The target is a YbjN domain-containing protein from Flavobacteriaceae, or possibly one domain of it: MNNKEIAAELSKLNNIRIVDDNPGYWVILLENFQLHIITDEKANRMRIICPIKDTSDLKKNQLKEAMQAHFHKALDTKYAIYDERIWSVYTHYLKELTAEMFLDAISQVFHGANNFGDSYSSSNLFFSAGDT

The starting design is a 93-residue minibinder: SNFDVKMNMAAMFMNAVKLPPKARKKVKKILKLIAEIIQLLNAQDLDADKVEKISEKIRVKLRKARKKGDIKKVMKVLNKGIKKLKKLKKKLQ

This is the structural model for those sequences.
């Protein structure tokens, strides 16, 4: 994909609101979550990131639980700390990204953010430890 | 890198969510200026080091002022940031 194709896919979605729109930087609202979509066409990279909470609001074991979730619950996403917040994060090459992968990545980042502190799952389905 | 600049943009957006409307408008202006500067840099095959440093300074100072609840300091940081970014944009045009 490229910036034009990203903008086109976002304009087709009925369940989001575009809150900010700049070339290579979009903010969308999906339910109560703000997803930031970042591209760099020159470097051939993209991210979808969703802020969850300030790190000061984290409970004692949540960082360990988030790290454990990366093995078998987060799918293609990860949790990361930046600017004293925890975020749900997806990264991929931009040119090789398909529209289907992009829409799935939005869903995964949203679910990872929504399920933080609970299942820590990026999918619609909860999987117990040891499931694949 | 352009990517690090855009990470600063995302952080500044989130730092502004609970700020008064006047401050939020200034943050949106900063984000627009940064995006325009990146387009000019890319069109001229120039690196993003200068806009990355400016955006990082705005991000850090904005977060510090926000944590203190000092709205006067927030507005000062944002106004200085806008001035620096406008000056950089002019140099690239």
């Amino acid at each position: 994909m490229n910036n034009k194709e990203i903008a086109a896919e976002l304009s087709k979605l009925n369940n989001i609101r575009i809150v900010d729109d700049n070339p290579g930087y979009w903010v969308i609202l999906l339910e109560n979550f703000q997803l930031h979509i970042i591209t760099d066409e020159k470097a051939n990279r993209m991210r979808i990131i969703c802020p969850i909470k300030d790190t000061s609001d984290l409970k004692k074991n949540q960082l360990k639980e988030a790290m454990q979730a990366h093995f078998h619950k987060a799918l293609d996403t990860k949790y990361a700390i930046y600017d004293e917040r925890i975020w749900s994060v997806y990264t991929h090459y931009l040119k090789e990204l398909t529209a289907e992968m992009f829409l799935d990545a939005i869903s995964q980042v949203f679910h990872g953010a929504n399920n933080f502190g609970d299942s820590y799952s990026s999918s619609n389905l909860f999987f117990s430890a040891g499931d694949t | 890198s352009n990517f690090d600049v855009k990470m600063n943009m995302a952080a500044m957006f989130m730092n502004a969510v609970k700020l008064p409307p006047k401050a939020r408008k200034k943050v949106k202006k900063i984000l627009k200026l940064i995006a325009e500067i990146i387009q000019l840099l890319n069109a001229q095959d120039l690196d993003a080091d200068k806009v990355e440093k400016i955006s990082e300074k705005i991000r850090v100072k904005l977060r510090k002022a926000r944590k203190k609840g000092d709205i006067k300091k927030v507005m000062k940081v944002l106004n200085k940031g806008i001035k620096k970014l406008k000056k950089l944009k002019k140099k690239l045009q």

The site lies mostly on the target's strands, with hydrophobic side chains such as V27, I38 and I49 among polar ones such as Q34, H36 and R47. It extends to the acidic loop residues D83 and E84. The binder's first helix lies across this surface, with the second and third helices contributing at the edges.

All structures and outcomes here are computed, so they reflect prediction rather than measured affinity. Each variant is built on and compared with the template, the best design so far, and its mutations carry forward only if it becomes the template. Mutated positions always belong to the binder.

## Variant 1: positions 3, 9 and 66

The mutations are F to Y at position 3, M to R at 9 and R to Q at 66. F3 rests against target I38, D40 and R45 to R47, M9 touches Y25, and R66 sits near the like-charged R85. The result is a large predicted loss. Although R9 gains a salt bridge to target D20, Y3 retains only I38 and R47, and Q66 makes no steady contact. The added hydroxyl may fit poorly, but its effect is not isolated.

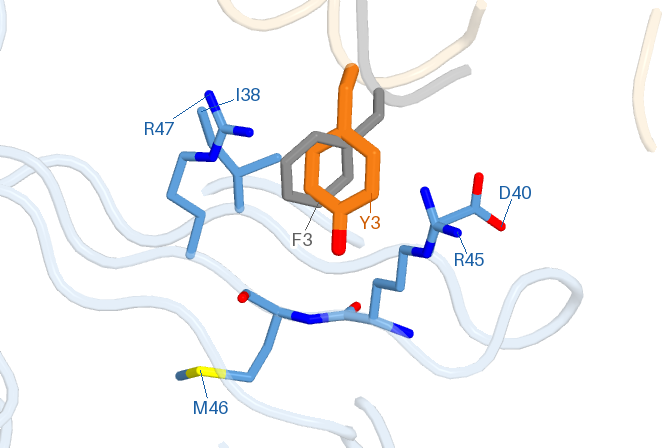
F to Y at position 3 near target I38 and R47, with the old side chain gray, the new one orange and target residues blue. The close-ups each come from a single predicted structure, whose polar contacts are dashed; the text follows the consensus of the predictions, so the two can differ.

## Variant 2: position 31

L to G at position 31 removes a side chain that grazes target D20, N22 and Y25. This variant is a poorer predicted binder. G31 only brushes N22, and binder M14 loses target H36. Glycine may loosen the second helix or leave a packing gap.

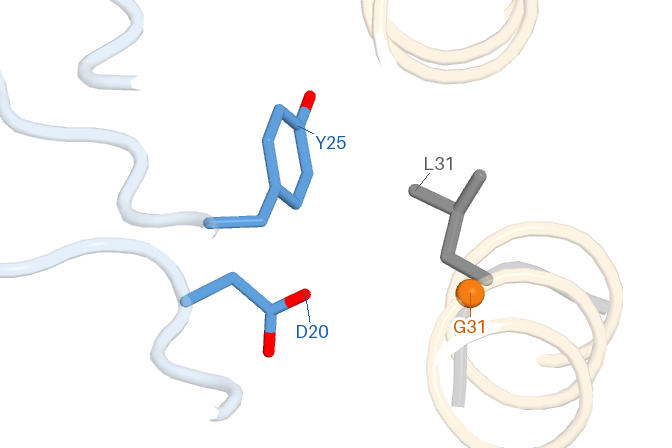
L to G at position 31, beside target D20 and Y25.

## Variant 3: positions 11, 13 and 59

Here A becomes V at position 11, F becomes Y at 13 and R becomes H at 59. A11 touches target Y82 and D83, F13 covers V27 and H36, and R59 hydrogen-bonds to Y82 and pairs with D83. A large predicted loss follows. V11 and Y13 keep their neighbours, but H59 hardly reaches D83. Losing arginine's long, charged side chain is one plausible cause.

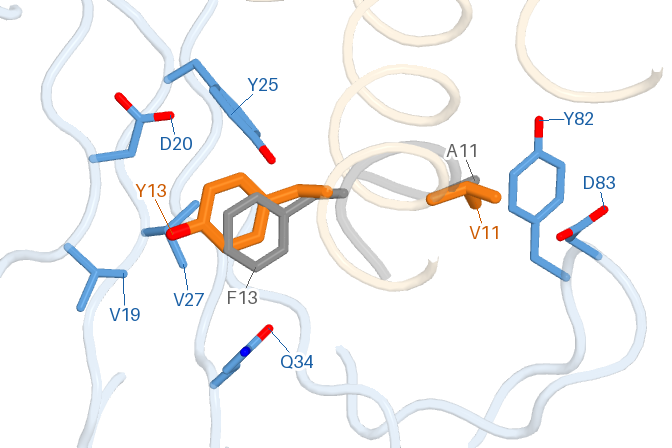
F to Y at position 13 and A to V at 11, with target V27, Y82 and D83.

## Variant 4: position 3

F to M at position 3 replaces the ring lying against target I38, D40 and R45 to R47. This is a predicted gain, and the variant becomes the template. M3 keeps all those neighbours except D40. A flexible hydrophobic chain probably settles among them more easily than a rigid ring.

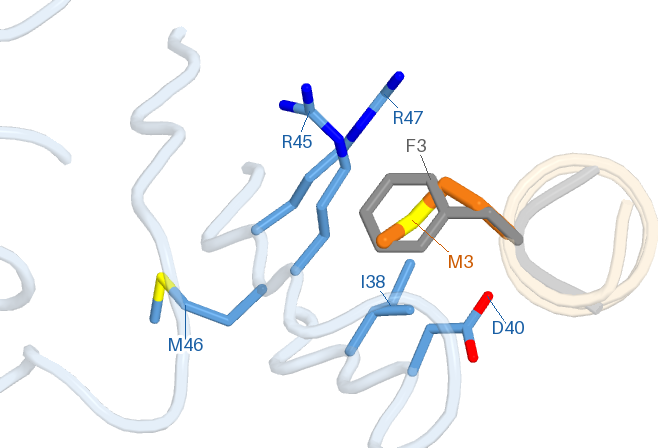
F to M at position 3, among target I38, R45, M46 and R47.

## Variant 5: positions 15, 32 and 59

This variant combines N to R at position 15, K to Q at 32 and R to F at 59. N15 hydrogen-bonds to target D83 and R85, K32 grazes N22, and R59 holds Y82 and D83. It is a poorer predicted binder. R15 forms salt bridges with D83 and E84 but approaches the positive R85, while F59 merely touches D83. Repulsion and lost polar bonds could both contribute.

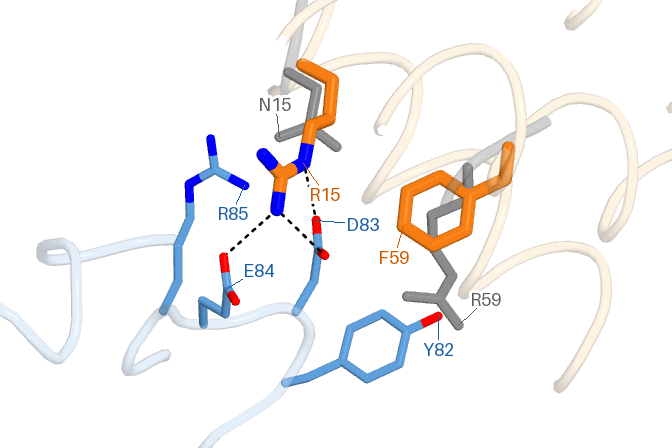
N to R at position 15 and R to F at 59, near target Y82 to R85.

## Variant 6: positions 14, 61 and 74

The mutations are M to E at position 14, K to R at 61 and V to A at 74. M14 contacts target Q34, H36, P51 and W87, whereas the other two have no steady partner on the target. The combination gives a predicted gain and becomes the template. E14 hydrogen-bonds to Q34 and H36, and through its backbone to R85, while still touching P51 and W87. Binder R66 also gains a salt bridge to target D54. Satisfying the polar side chains around position 14 is a likely explanation, though R61 and A74 could act indirectly.

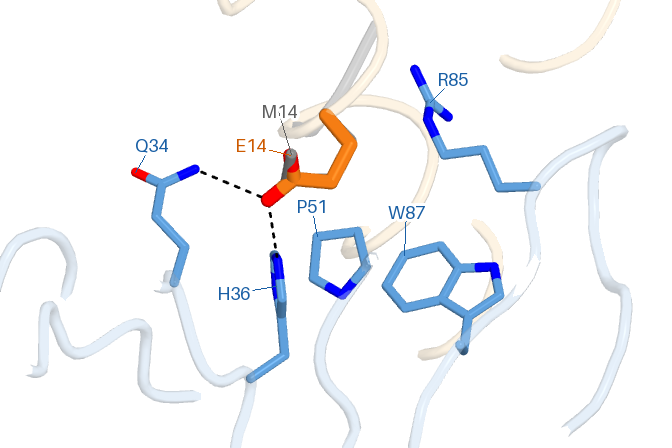
M to E at position 14, with target Q34, H36, P51, R85 and W87.

## Variant 7: position 13

F to T at position 13 removes a ring now touching target V19, V27 and H36. The prediction is essentially unchanged. T13 keeps H36 and hydrogen-bonds to Y25, which may offset the lost packing.

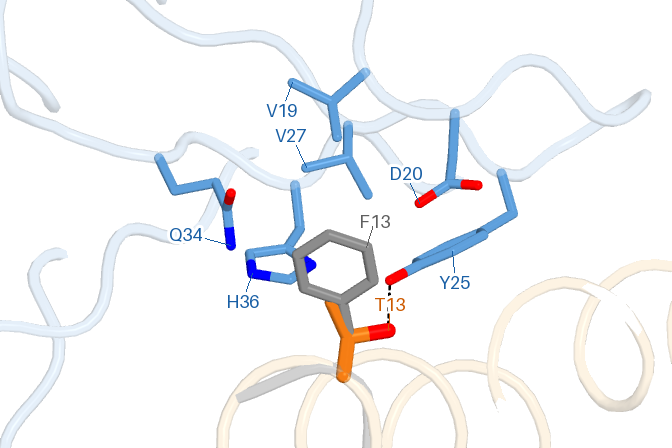
F to T at position 13, near target Y25, V27 and H36.

## Variant 8: positions 3, 6 and 59

M to Y at position 3 accompanies K to N at 6 and R to N at 59. M3 sits against target I38 and R45 to R47, K6 hydrogen-bonds to the backbone of G24 and T39, and R59 binds Y82 and D83. The variant is a far poorer predicted binder. Y3 contacts only R47, N6 only I38 and N59 only D83. Both asparagines are probably too short to bridge their predecessors' partners.

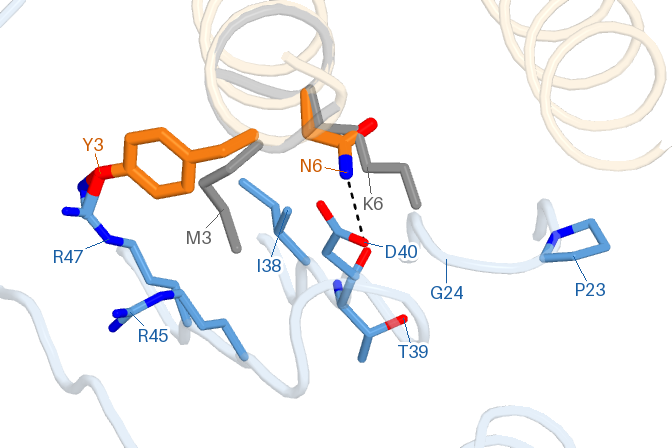
K to N at position 6 and M to Y at 3, near target G24, I38, T39 and R47.

## Variant 9: position 45

D to E at position 45 lengthens a loop residue paired with target K42. There is neither a predicted gain nor a loss. E45 has no steady contact, suggesting that this salt bridge contributes little.

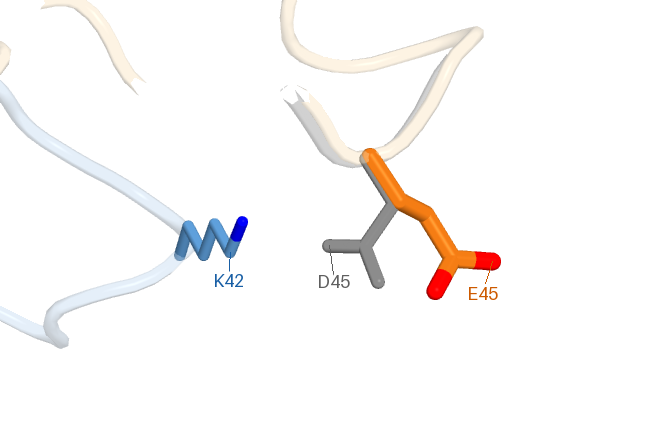
D to E at position 45, beside target K42.

## Variant 10: positions 3, 14 and 63

M becomes Q at position 3, E becomes K at 14 and R becomes Y at 63. M3 lies among target I38 and R45 to R47, E14 bonds to Q34 and H36, and R63 pairs with D83 and E84. The predicted loss is large. Q3 only skims the target, K14 loses the hydrogen bonds and lies against the positive R85, and Y63 trades the salt bridges for a hydrogen bond to E84. Any of these could be costly.

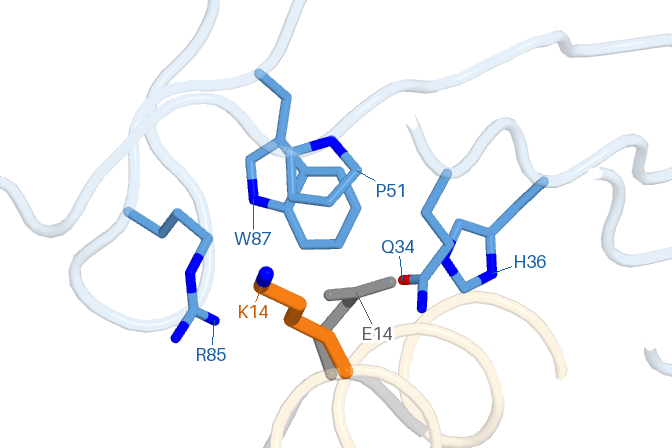
E to K at position 14, with target Q34, H36, P51 and R85.

## Variant 11: position 59

R to K at position 59 alters the residue bonded to target Y82 and D83. Predicted binding holds level. K59 loses the salt bridge but still touches D83 and hydrogen-bonds to Y82, so a long cationic chain that reaches Y82 may suffice.

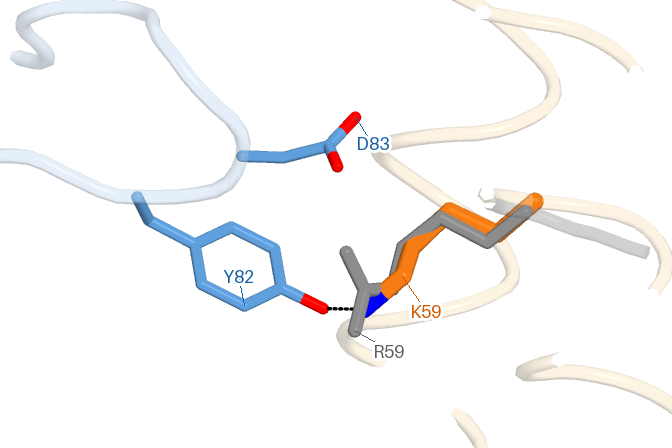
R to K at position 59, beside target Y82 and D83.

## Variant 12: position 31

L to M at position 31 changes a side chain now resting on target Y25. The variant and template are about equal in prediction. M31 keeps that contact and, unlike glycine, presumably preserves the bulk and helical preference of leucine.

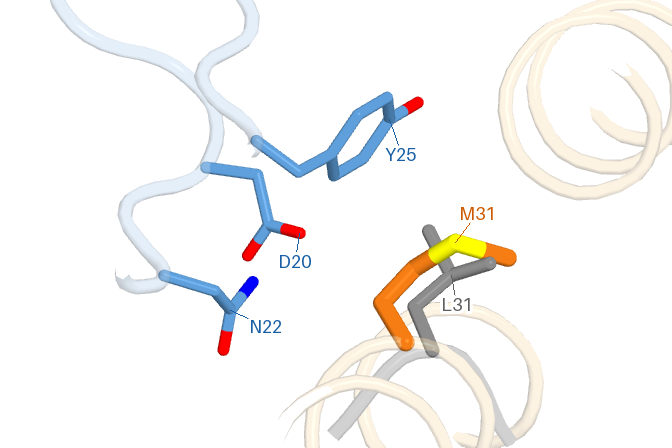
L to M at position 31, near target D20, N22 and Y25.

## Variant 13: position 42

N to S at position 42 shortens a residue that brushes target K42. No real change is predicted. S42 makes no steady contact, and the original one was probably too faint to matter.

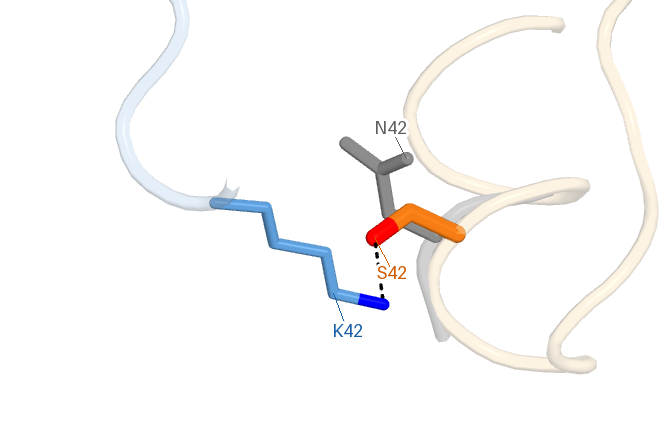
N to S at binder position 42, near target K42.

## Variant 14: positions 6, 11 and 63

The mutations are K to L at position 6, A to L at 11 and R to K at 63. K6 bonds to the target backbone at G24 and T39, A11 touches Y82 and D83, and R63 pairs with D83 and E84. Together they bring a predicted loss. L11 additionally reaches W87 and K63 keeps both salt bridges, but L6 cannot donate lysine's hydrogen bonds. That is a likely cause, as is possible crowding by L11.

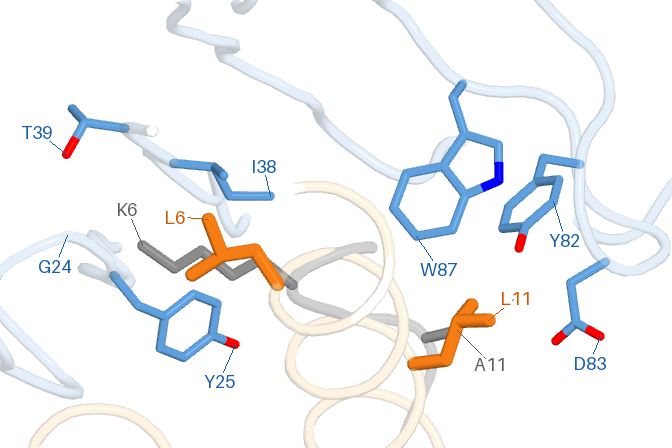
K to L at position 6 and A to L at 11, with target G24, T39, Y82 and W87.

## Variant 15: position 14

E to Q at position 14 neutralizes the side chain bonded to target Q34 and H36. Predicted binding stays about the same. Q14 reproduces all of glutamate's contacts, suggesting that shape and hydrogen bonding matter more than negative charge.

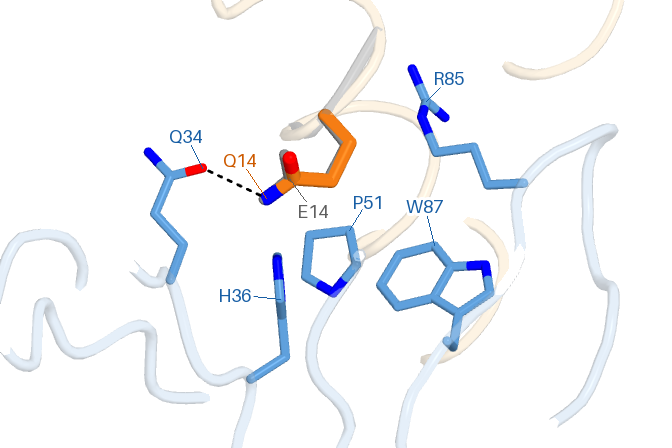
E to Q at position 14, among target Q34, H36 and W87.

## Variant 16: position 28

K to R at position 28 exchanges a hydrogen-bond donor to the backbone of target V19. The predicted effect is negligible. R28 makes the same bond, so either long donor appears to serve.

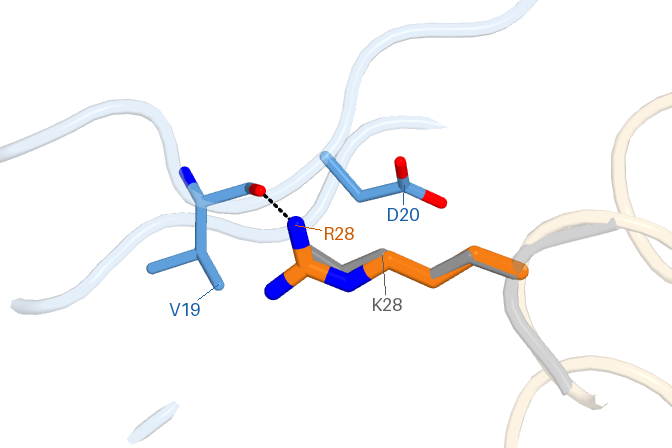
K to R at position 28, beside target V19 and D20.

## Variant 17: positions 6, 8 and 45

K to I at position 6 joins N to I at 8 and D to L at 45. K6 bonds to target G24 and T39, N8 to Y82 and D45 to K42. This is a much poorer predicted binder. All those polar links vanish, with I6 resting against Y25 and I38 and I8 grazing Y82. Since variant 9 tolerates losing the K42 bridge, the isoleucines are the likelier cause.

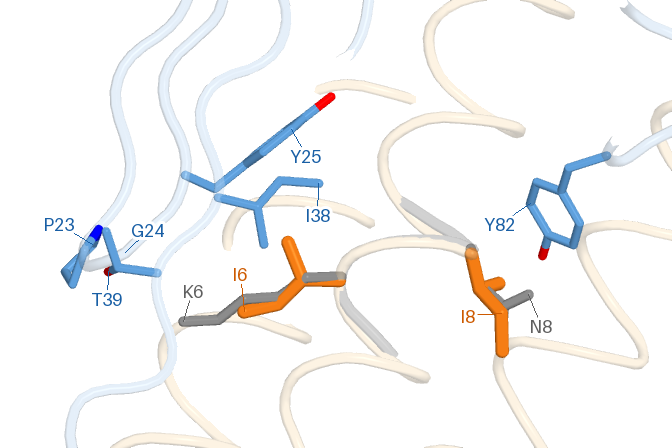
K to I at position 6 and N to I at 8, near target G24, I38, T39 and Y82.

## Variant 18: positions 3, 6 and 63

M becomes Y at position 3, K becomes Y at 6 and R becomes K at 63. M3 and K6 share target I38, with K6 also bonded to G24 and T39, while R63 pairs with D83 and E84. The outcome is a large predicted loss. K63 preserves its salt bridges, but Y3 contacts only R47, and Y6 lies against Y25 and I38 without the backbone bonds. Two rings probably suit this corner poorly.

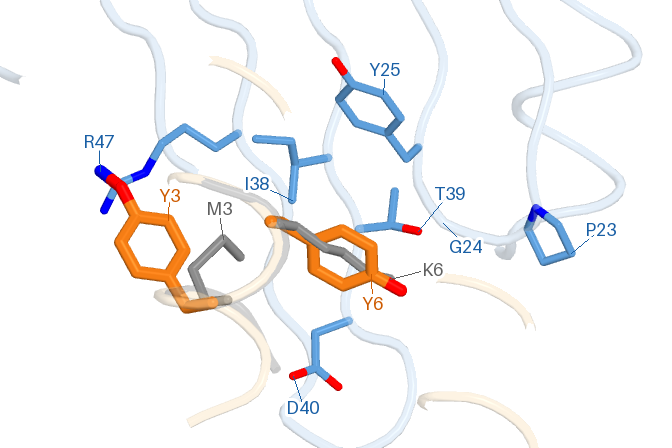
K to Y at position 6 and M to Y at 3, with target G24, Y25, I38, T39 and R47.

## What the target asks of a binder

The best design is variant 6, which carries M3, E14, R61 and A74. It is a far better predicted binder than the starting design, and its modelled interface is confident.

Its sequence is: SNMDVKMNMAAMFENAVKLPPKARKKVKKILKLIAEIIQLLNAQDLDADKVEKISEKIRVRLRKARKKGDIKKAMKVLNKGIKKLKKLKKKLQ

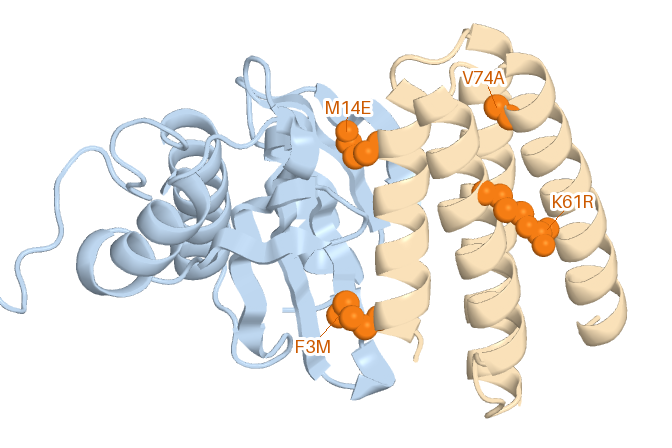
The final complex, with the target pale blue, the binder pale orange and side chains that differ from the start as orange spheres.

The predictions favor an interface carried by the binder's first helix. Position 3 suits a flexible hydrophobic methionine against target I38 and R45 to R47. Position 6 appears to need lysine's reach to the backbone of G24 and T39, and position 14 suits glutamate or glutamine bonding to Q34 and H36. Around target Y82 to R85, the models support retaining binder M7, N8, a small A11 and N15, together with arginine or lysine at 59 and a positive residue at 63. Position 31 accepts leucine or methionine, while 13, 28, 42 and 45 each tolerate the single substitution tried.

The clearest thing to avoid is glycine at 31. The predictions also disfavor tyrosine or glutamine at 3, replacing K6, lysine at 14, and short or aromatic residues at 59, although these mutations appear only in combinations and their individual costs remain uncertain.